Client: The target is ribosome-binding factor A: MFLEEKLCLKKNMGRLAQDMKREVIAIIGRLKDPRLEGGLLTVTRLDVTPDLDVAKVYVSVMGREDGPKPAIEALNRAAGHVRTEVSKKMHIRKAPRFIFVEDDGAAYAAHINELLRTLNVNGDAEETSQPEETEE

The starting minibinder is: SAREAVRELKRLAKVLPRFRPFIRQIAALYDEGADAANIIYNAIQLKKMAERYIRESSGPSRYDYRLARVSQELIRELQ

This is the structural model for those sequences.
């Protein structure tokens, strides 16, 4: 029945996106671009369209003097290579085009606000004390 | 084990303020059950940062060397 096929596709797409995220992380870790040296990169989310046309890869960047943008630009310059390697590793006929975007806090802030809304505590709870210095 | 490596990283964060924010990020990823791939990638970068500091500083401490080794241990345990 068509419903059974649609449920299988949703299940496969969720697993595929997680596997793809894992592979993308491994591939970008092997890139030798000096613009990717320094700091920490975390792939926080990968969203892929059901037709495997485009995958957005959200990347959080910390600890770089030049900020996050040069790293994101370097990742996007490597997107074609990433696509090729994902296709090989996952045996996918059509790997998506990868677009790397900065996870700059807008999506993270929305997630945190949603979490806070479900707790209904932090708005009324004591604000974190600030007499202590933040650990470096 | 990976748990032991993370515990040692947390101890090193107490004595290595230069690396403390990065160590804390990795420990948080581990504690929240993030994908091993993310933890491995960041541990590789932390190891590289420690190794660069060792090469370029005039007097790296034993803790800098230990950071590189424990980062490598975490990578190995999660692979």
């Amino acid at each position: 029945m068509f419903l059974e096929e649609k449920l299988c596709l949703k299940k496969n797409m969720g697993r595929l996106a997680q596997d793809m995220k894992r592979e993308v992380i491994a591939i970008i870790g092997r890139l030798k671009d000096p613009r990717l040296e320094g700091g920490l990169l975390t792939v926080t989310r990968l969203d892929v369209t059901p037709d495997l046309d485009v995958a957005k890869v959200y990347v959080s960047v910390m600890g770089r003097e030049d900020g996050p943008k040069p790293a994101i630009e370097a990742l996007n310059r490597a997107a074609g290579h990433v696509r090729t390697e994902v296709s090989k590793k996952m045996h996918i006929r059509k790997a998506p085009r990868f677009i790397f975007v900065e996870d700059d806090g807008a999506a993270y802030a929305a997630h945190i606000n949603e979490l806070l809304r479900t707790l209904n505590v932090n708005g009324d709870a004591e604000e974190t004390s600030q007499p202590e210095e933040t650990e470096e | 084990s990976a748990r032991e490596a993370v515990r040692e990283l947390k101890r090193l964060a107490k004595v290595l303020p230069r690396f403390r924010p990065f160590i804390r990020q990795i420990a948080a990823l581990y504690d929240e059950g993030a994908d091993a791939a993310n933890i491995i990638y960041n541990a590789i970068q932390l190891k590289k940062m420690a190794e660069r500091y060792i090469r370029e500083s005039s007097g790296p401490s034993r803790y800098d060397y230990r950071l590189a080794r424990v980062s490598q241990e975490l990578i190995r345990e999660l692979q």

Consultant: Every structure and outcome here is a computed prediction, not a measurement.

Client: Binder Q45, in helix 3, grazes target L36, G39 and L40. How does Q45→W affect the bound state?

Consultant: It is predicted to be greatly destabilised. No reliable binding mode emerges, perhaps because tryptophan is too bulky beside this target loop.

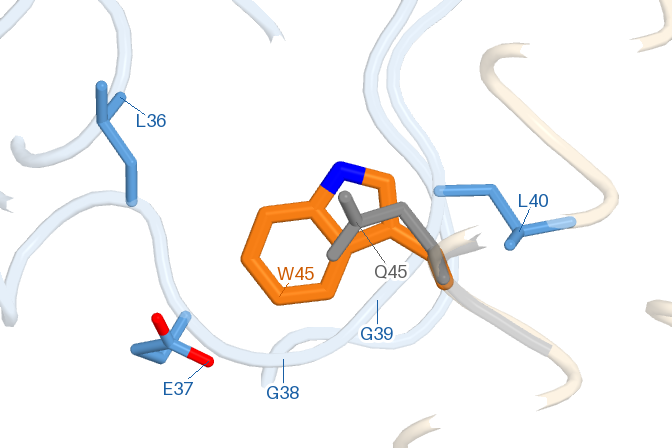
Q45→W near target L36 to L40, with the old side chain gray, the new one orange and target residues blue. Each close-up shows one of several predicted models, with close polar atoms joined by dashes; the description keeps to bonds found in a majority of the models.

Client: Binder N38, in helix 3, hydrogen-bonds to the backbone of target V43. Would N38→E raise or lower binding?

Consultant: Lower it sharply, the predictions say, and the binder's placement becomes uncertain. Glutamate is longer and cannot donate a hydrogen bond, so it probably mismatches that strand.

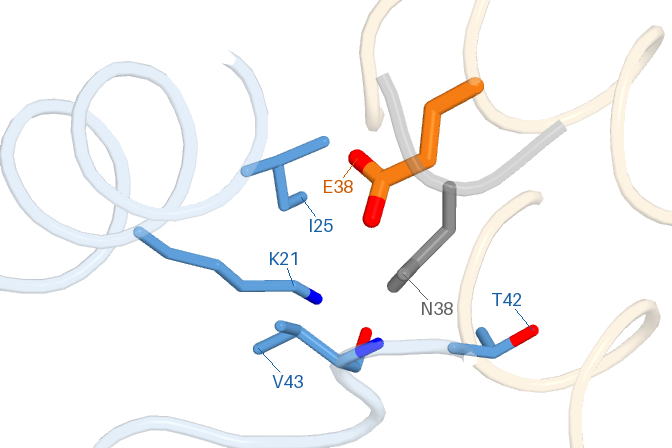
N38→E beside target K21, I25, T42 and V43.

Client: Binder N42, in helix 3, rests on target L40 and hydrogen-bonds to target T42 and the L41 backbone. Is N42→F less sticky?

Consultant: Yes, far less as modelled, with no convincing fit. Phenylalanine presumably adds bulk while forfeiting the hydrogen bonds.

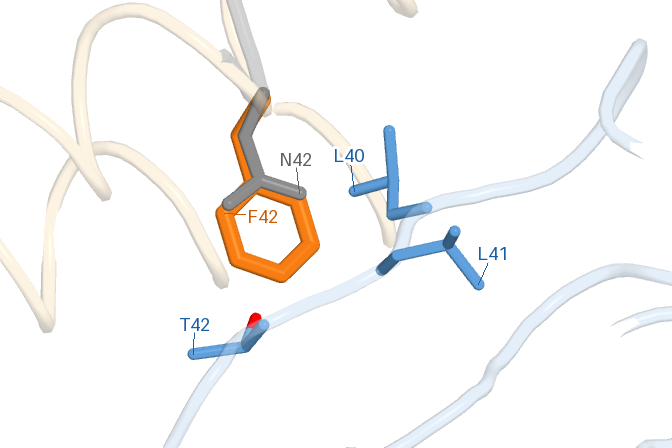
N42→F against target L40, L41 and T42.

Client: In binder helix 2, A28 has no lasting contact and L29 brushes target T42. Is A28→R + L29→A harmful or helpful?

Consultant: Very helpful, by prediction, so this mutant becomes the template, the best design so far and the base for further mutations. Neither new residue holds a contact, but the binder shifts, and its D35 trades a salt bridge with target K21 for packing against target R22. A smaller residue 29 may improve seating, though neither mutation can be credited alone.

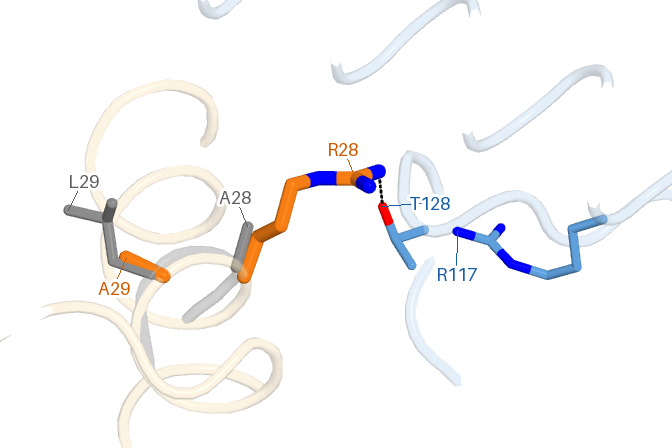
A28→R + L29→A with target R117 and T128.

Client: Binder K14, in helix 1, has no regular target partner, while Q45 skims target L36, G38, G39 and L40. What does K14→T + Q45→L do to affinity?

Consultant: It greatly lowers predicted affinity, leaving no dependable complex. Losing glutamine's amide beside the loop may matter, but the mutations are not separated.

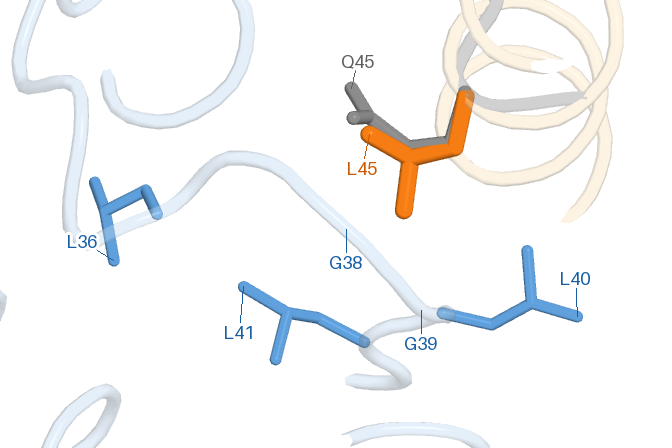
Q45→L near target L36 and G38 to L41.

Client: Binder R24, in helix 2, makes no persistent contact. Judge R24→K: does binding drop?

Consultant: No, computed binding holds steady, and the template keeps arginine. Lysine is equally unengaged and preserves the charge, which probably explains the tolerance.

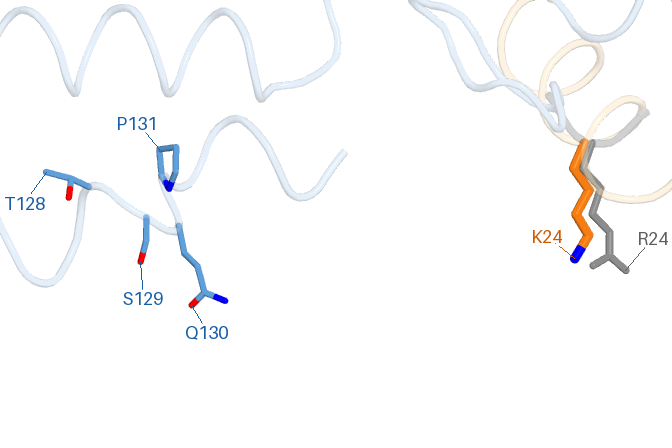
R24→K with target T128 to P131.

Client: Binder D35, in a loop, lies against target R22. How would you characterise the bound state after D35→H?

Consultant: Strongly destabilised in the prediction, with no trustworthy placement. Negative charge may be needed near target K21 and R22.

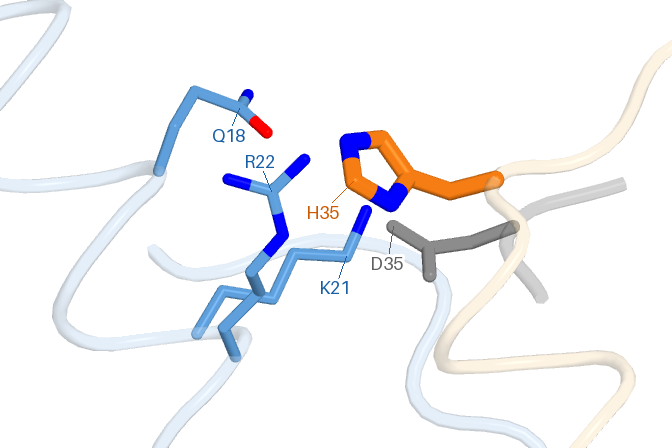
D35→H beside target Q18, K21 and R22.

Client: Back at the binder's unengaged R24, would R24→W raise or lower binding relative to the template?

Consultant: It is expected to lower it greatly. The binder moves, yet tryptophan finds no stable partner, so the contacts don't explain the loss.

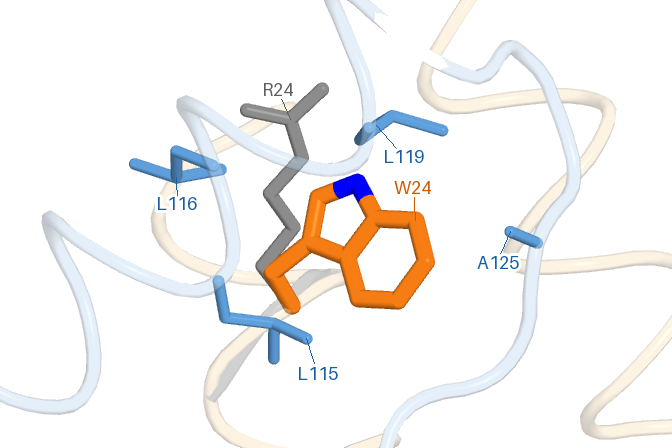
R24→W with target L115, L116, L119 and A125.

Client: Does D35→N, changing the binder residue that leans on target R22, make it less sticky?

Consultant: Yes, much less, as predicted. Asparagine only grazes R22. The binder shifts, its Y41 loses target I28, and its K48 gains a salt bridge with target E37. Since asparagine nearly matches aspartate in shape, lost charge is the likely cause.

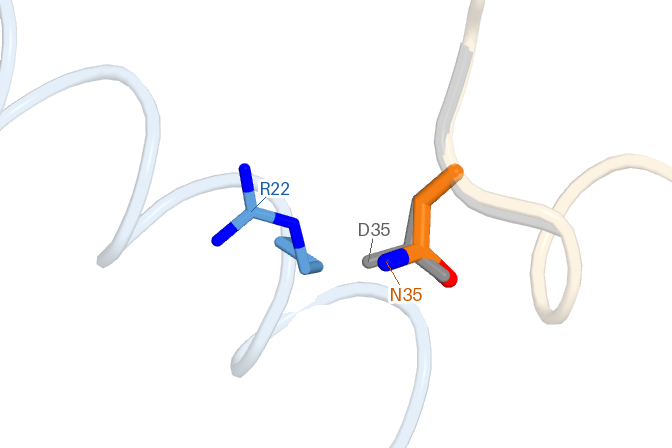
D35→N next to target R22.

Client: Is D35→Y, at that same contact with target R22, harmful or helpful?

Consultant: Very harmful, as modelled. Tyrosine lies against target R22 and I25, and binder N38, Y41 and Q45 gain hydrogen bonds to the target backbone at L41, L36 and G38, respectively. These apparently cannot offset losing the charge and binder Y41's contact with target I28.

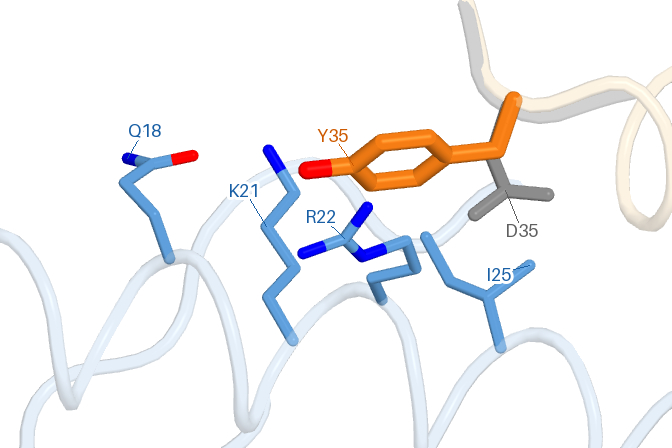
D35→Y among target Q18, K21, R22 and I25.

Client: Binder F22, in helix 2, nestles against target L40, M62 and G63. What does F22→Y do to affinity?

Consultant: It raises predicted affinity, and this mutant becomes the template. The binder repositions, keeping those contacts and adding a hydrogen bond to the G63 backbone. Tyrosine's hydroxyl probably anchors a ring that already fits.

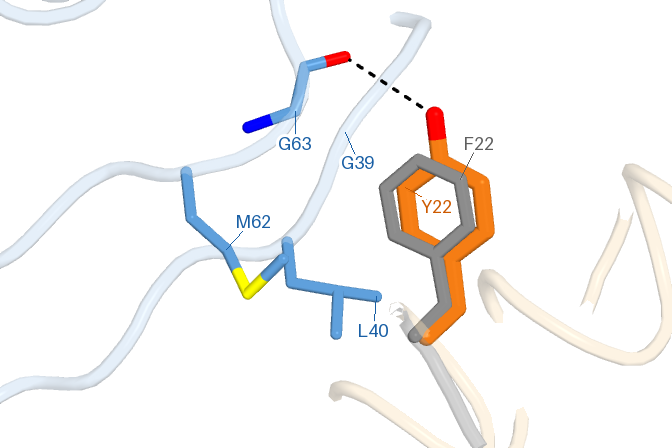
F22→Y against target G39, L40, M62 and G63.

Client: Binder D35 now forms a salt bridge with target R22, and binder M49, in helix 3, covers target G39. Judge D35→R + M49→F: does binding drop?

Consultant: Yes, predicted binding drops steeply, with no credible docking. Arginine could repel target R22, consistent with the other D35 mutants, though phenylalanine may also contribute.

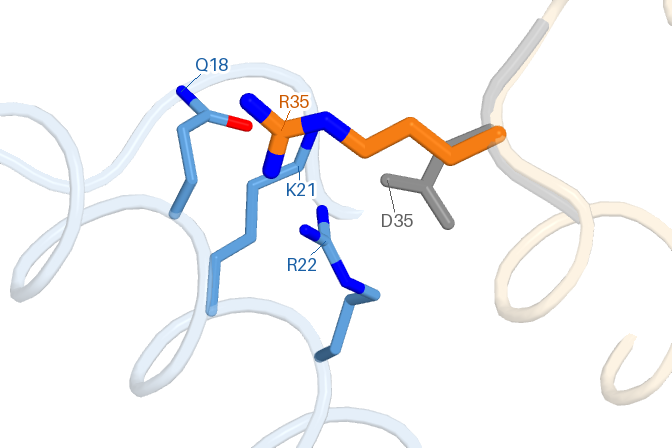
D35→R near target Q18, K21 and R22.

Client: Binder Y41, in helix 3, presses against target I25, I28, G29 and L41. What is the impact of Y41→V on the bound state?

Consultant: The modelled complex is greatly destabilised. The binder shifts, and valine reaches only target I25 and G29, so it is probably too short for this hydrophobic patch.

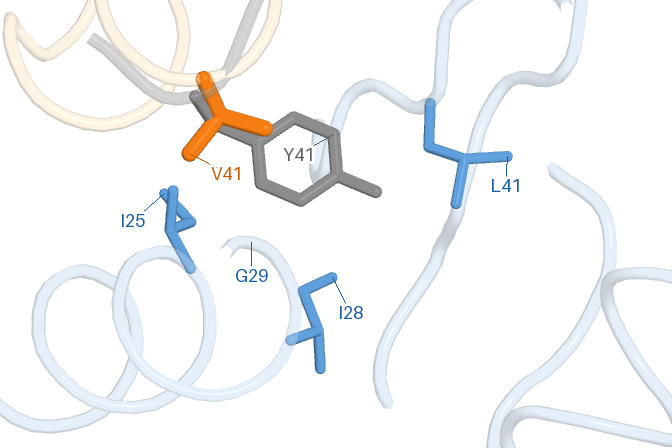
Y41→V facing target I25, I28, G29 and L41.

Client: Binder P21, in helix 2, brushes target M62, while binder N42 engages target L40, L41 and T42. Would P21→V + N42→S raise or lower binding?

Consultant: Neither; predicted binding is about the same, and the template stays. Valine still brushes M62, and serine only skims asparagine's partners. As the binder shifts, its Q45 packs against target L40 and L41 and hydrogen-bonds to the latter's backbone, possibly compensating.

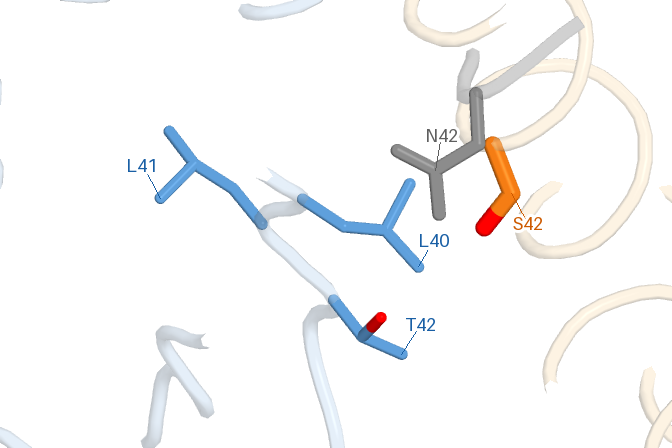
N42→S beside target L40, L41 and T42.

Client: Binder A29 has no sustained contact. With A29→R, does the binder become less sticky?

Consultant: Yes, far less by prediction, although arginine meets target T42 and binder Q45 settles against target L40. Given the earlier gain when leucine was replaced in a double mutant, this position may favor a small side chain.

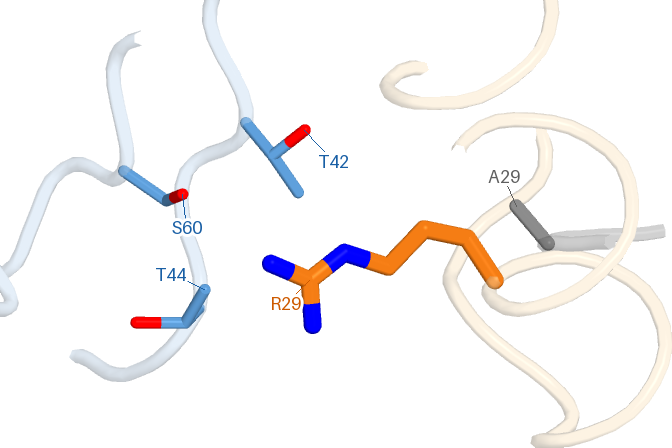
A29→R near target T42, T44 and S60.

Client: Binder Y41 still contacts target I25, I28, G29 and L41. Is Y41→L harmful or helpful?

Consultant: Helpful, the predictions suggest, and it joins the template. Leucine keeps all those partners except G29. The binder shifts, and its Q45 packs against target L40 and L41 and bonds to that L41's backbone. Leucine seemingly supplies the reach valine lacks with less bulk than tyrosine.

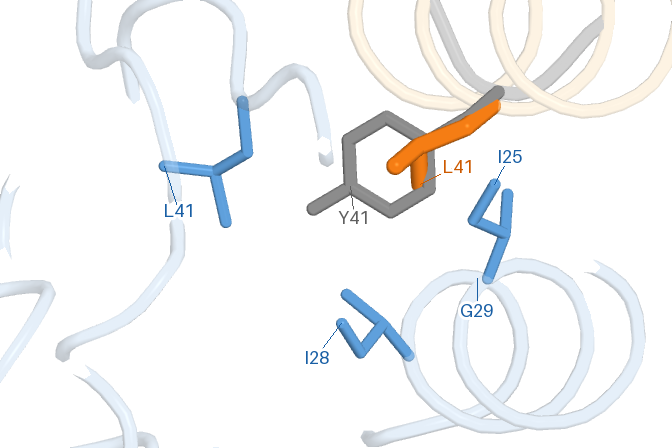
Y41→L facing target I25, I28, G29 and L41.

Client: Binder N38 rests on target T42 and bonds to the target V43 backbone. What does N38→V do to affinity?

Consultant: It lowers computed affinity greatly. Valine merely grazes target K21, I25, T42 and V43, and binder L41 loses its packing with target L41. As with glutamate, the missing amide probably matters.

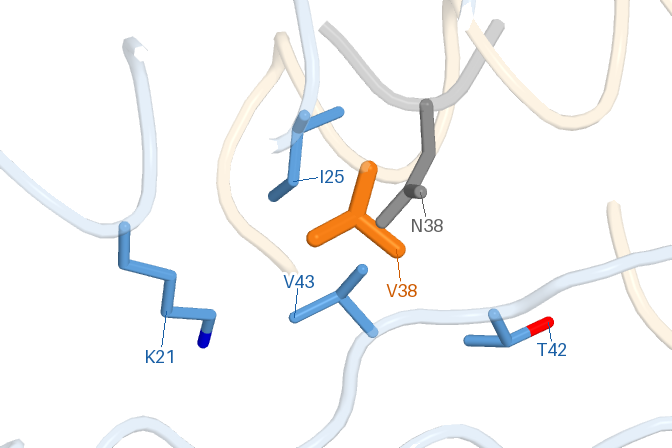
N38→V among target K21, I25, T42 and V43.

Client: In this template, binder N42 only lies against target L40. Judge N42→H: does binding drop?

Consultant: No, it is predicted to hold steady, so asparagine stays. Histidine keeps that contact and hydrogen-bonds to target T42 and the target L41 backbone. Its polarity may be why it is tolerated where phenylalanine, on the starting design, is not.

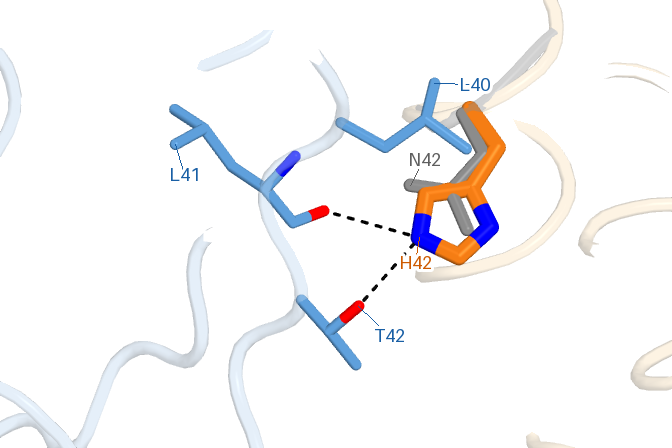
N42→H against target L40, L41 and T42.

Client: Binder R28 has no consistent target partner. How would you characterise the impact of R28→Y on the bound state?

Consultant: Its predicted stability is essentially unaltered, and the template keeps arginine. The binder shifts and tyrosine meets target H111, a contact that apparently adds little.

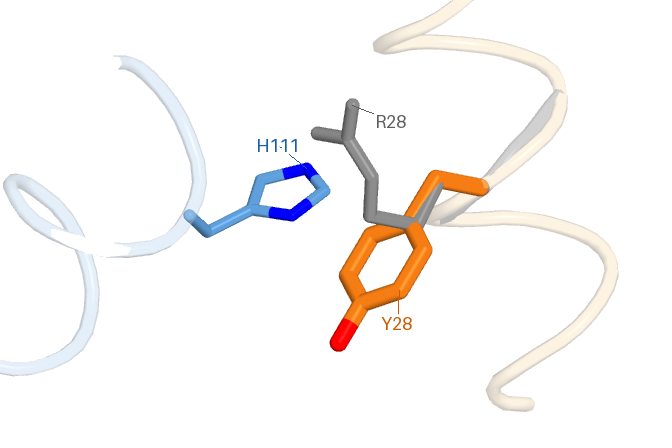
R28→Y next to target H111.

Client: Which design is best overall?

Consultant: The one carrying F22→Y + A28→R + L29→A + Y41→L, predicted to bind far better than the start, with a confidently modelled interface: SAREAVRELKRLAKVLPRFRPYIRQIARAYDEGADAANIILNAIQLKKMAERYIRESSGPSRYDYRLARVSQELIRELQ

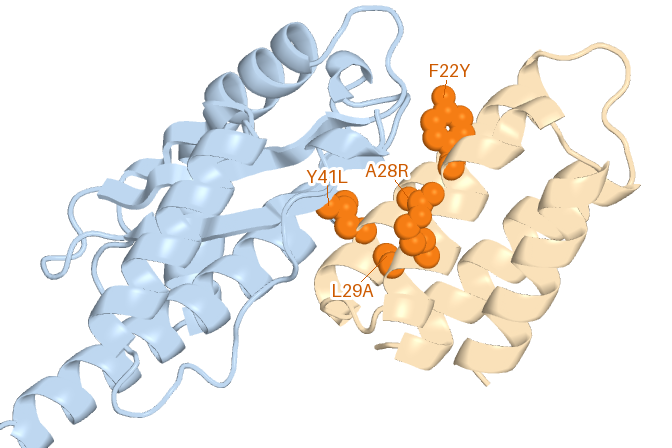
The whole final complex, with the target pale blue, the binder pale orange and side chains that differ from the start as orange spheres.

Client: What does this target want from a binder?

Consultant: The predictions favor hydrophobic packing combined with hydrogen bonds to the target's backbone. On binder helix 3, that means leucine at 41 against target I25, I28 and L41, asparagine at 38 bonding to target V43, and glutamine at 45 bonding to target L41. Position 42, on target L40, tolerates several polar side chains. Binder A37 also contacts target R22 and I25, binder M49 covers target G39, and binder R52 forms a salt bridge with target E37.

On helix 2, they favor tyrosine at 22, against target L40 and bonded to G63, and probably a small residue at 29, while binder Q25 rests on target L40 and M62. They also favor aspartate at binder 35, although it is not among the final design's main contacts.

They disfavor losing that charge, replacing the amide at 38, shortening 41 to valine, and placing phenylalanine at 42, arginine at 29 or tryptophan at 24 or 45. Extra contacts alone do not ensure better predicted binding.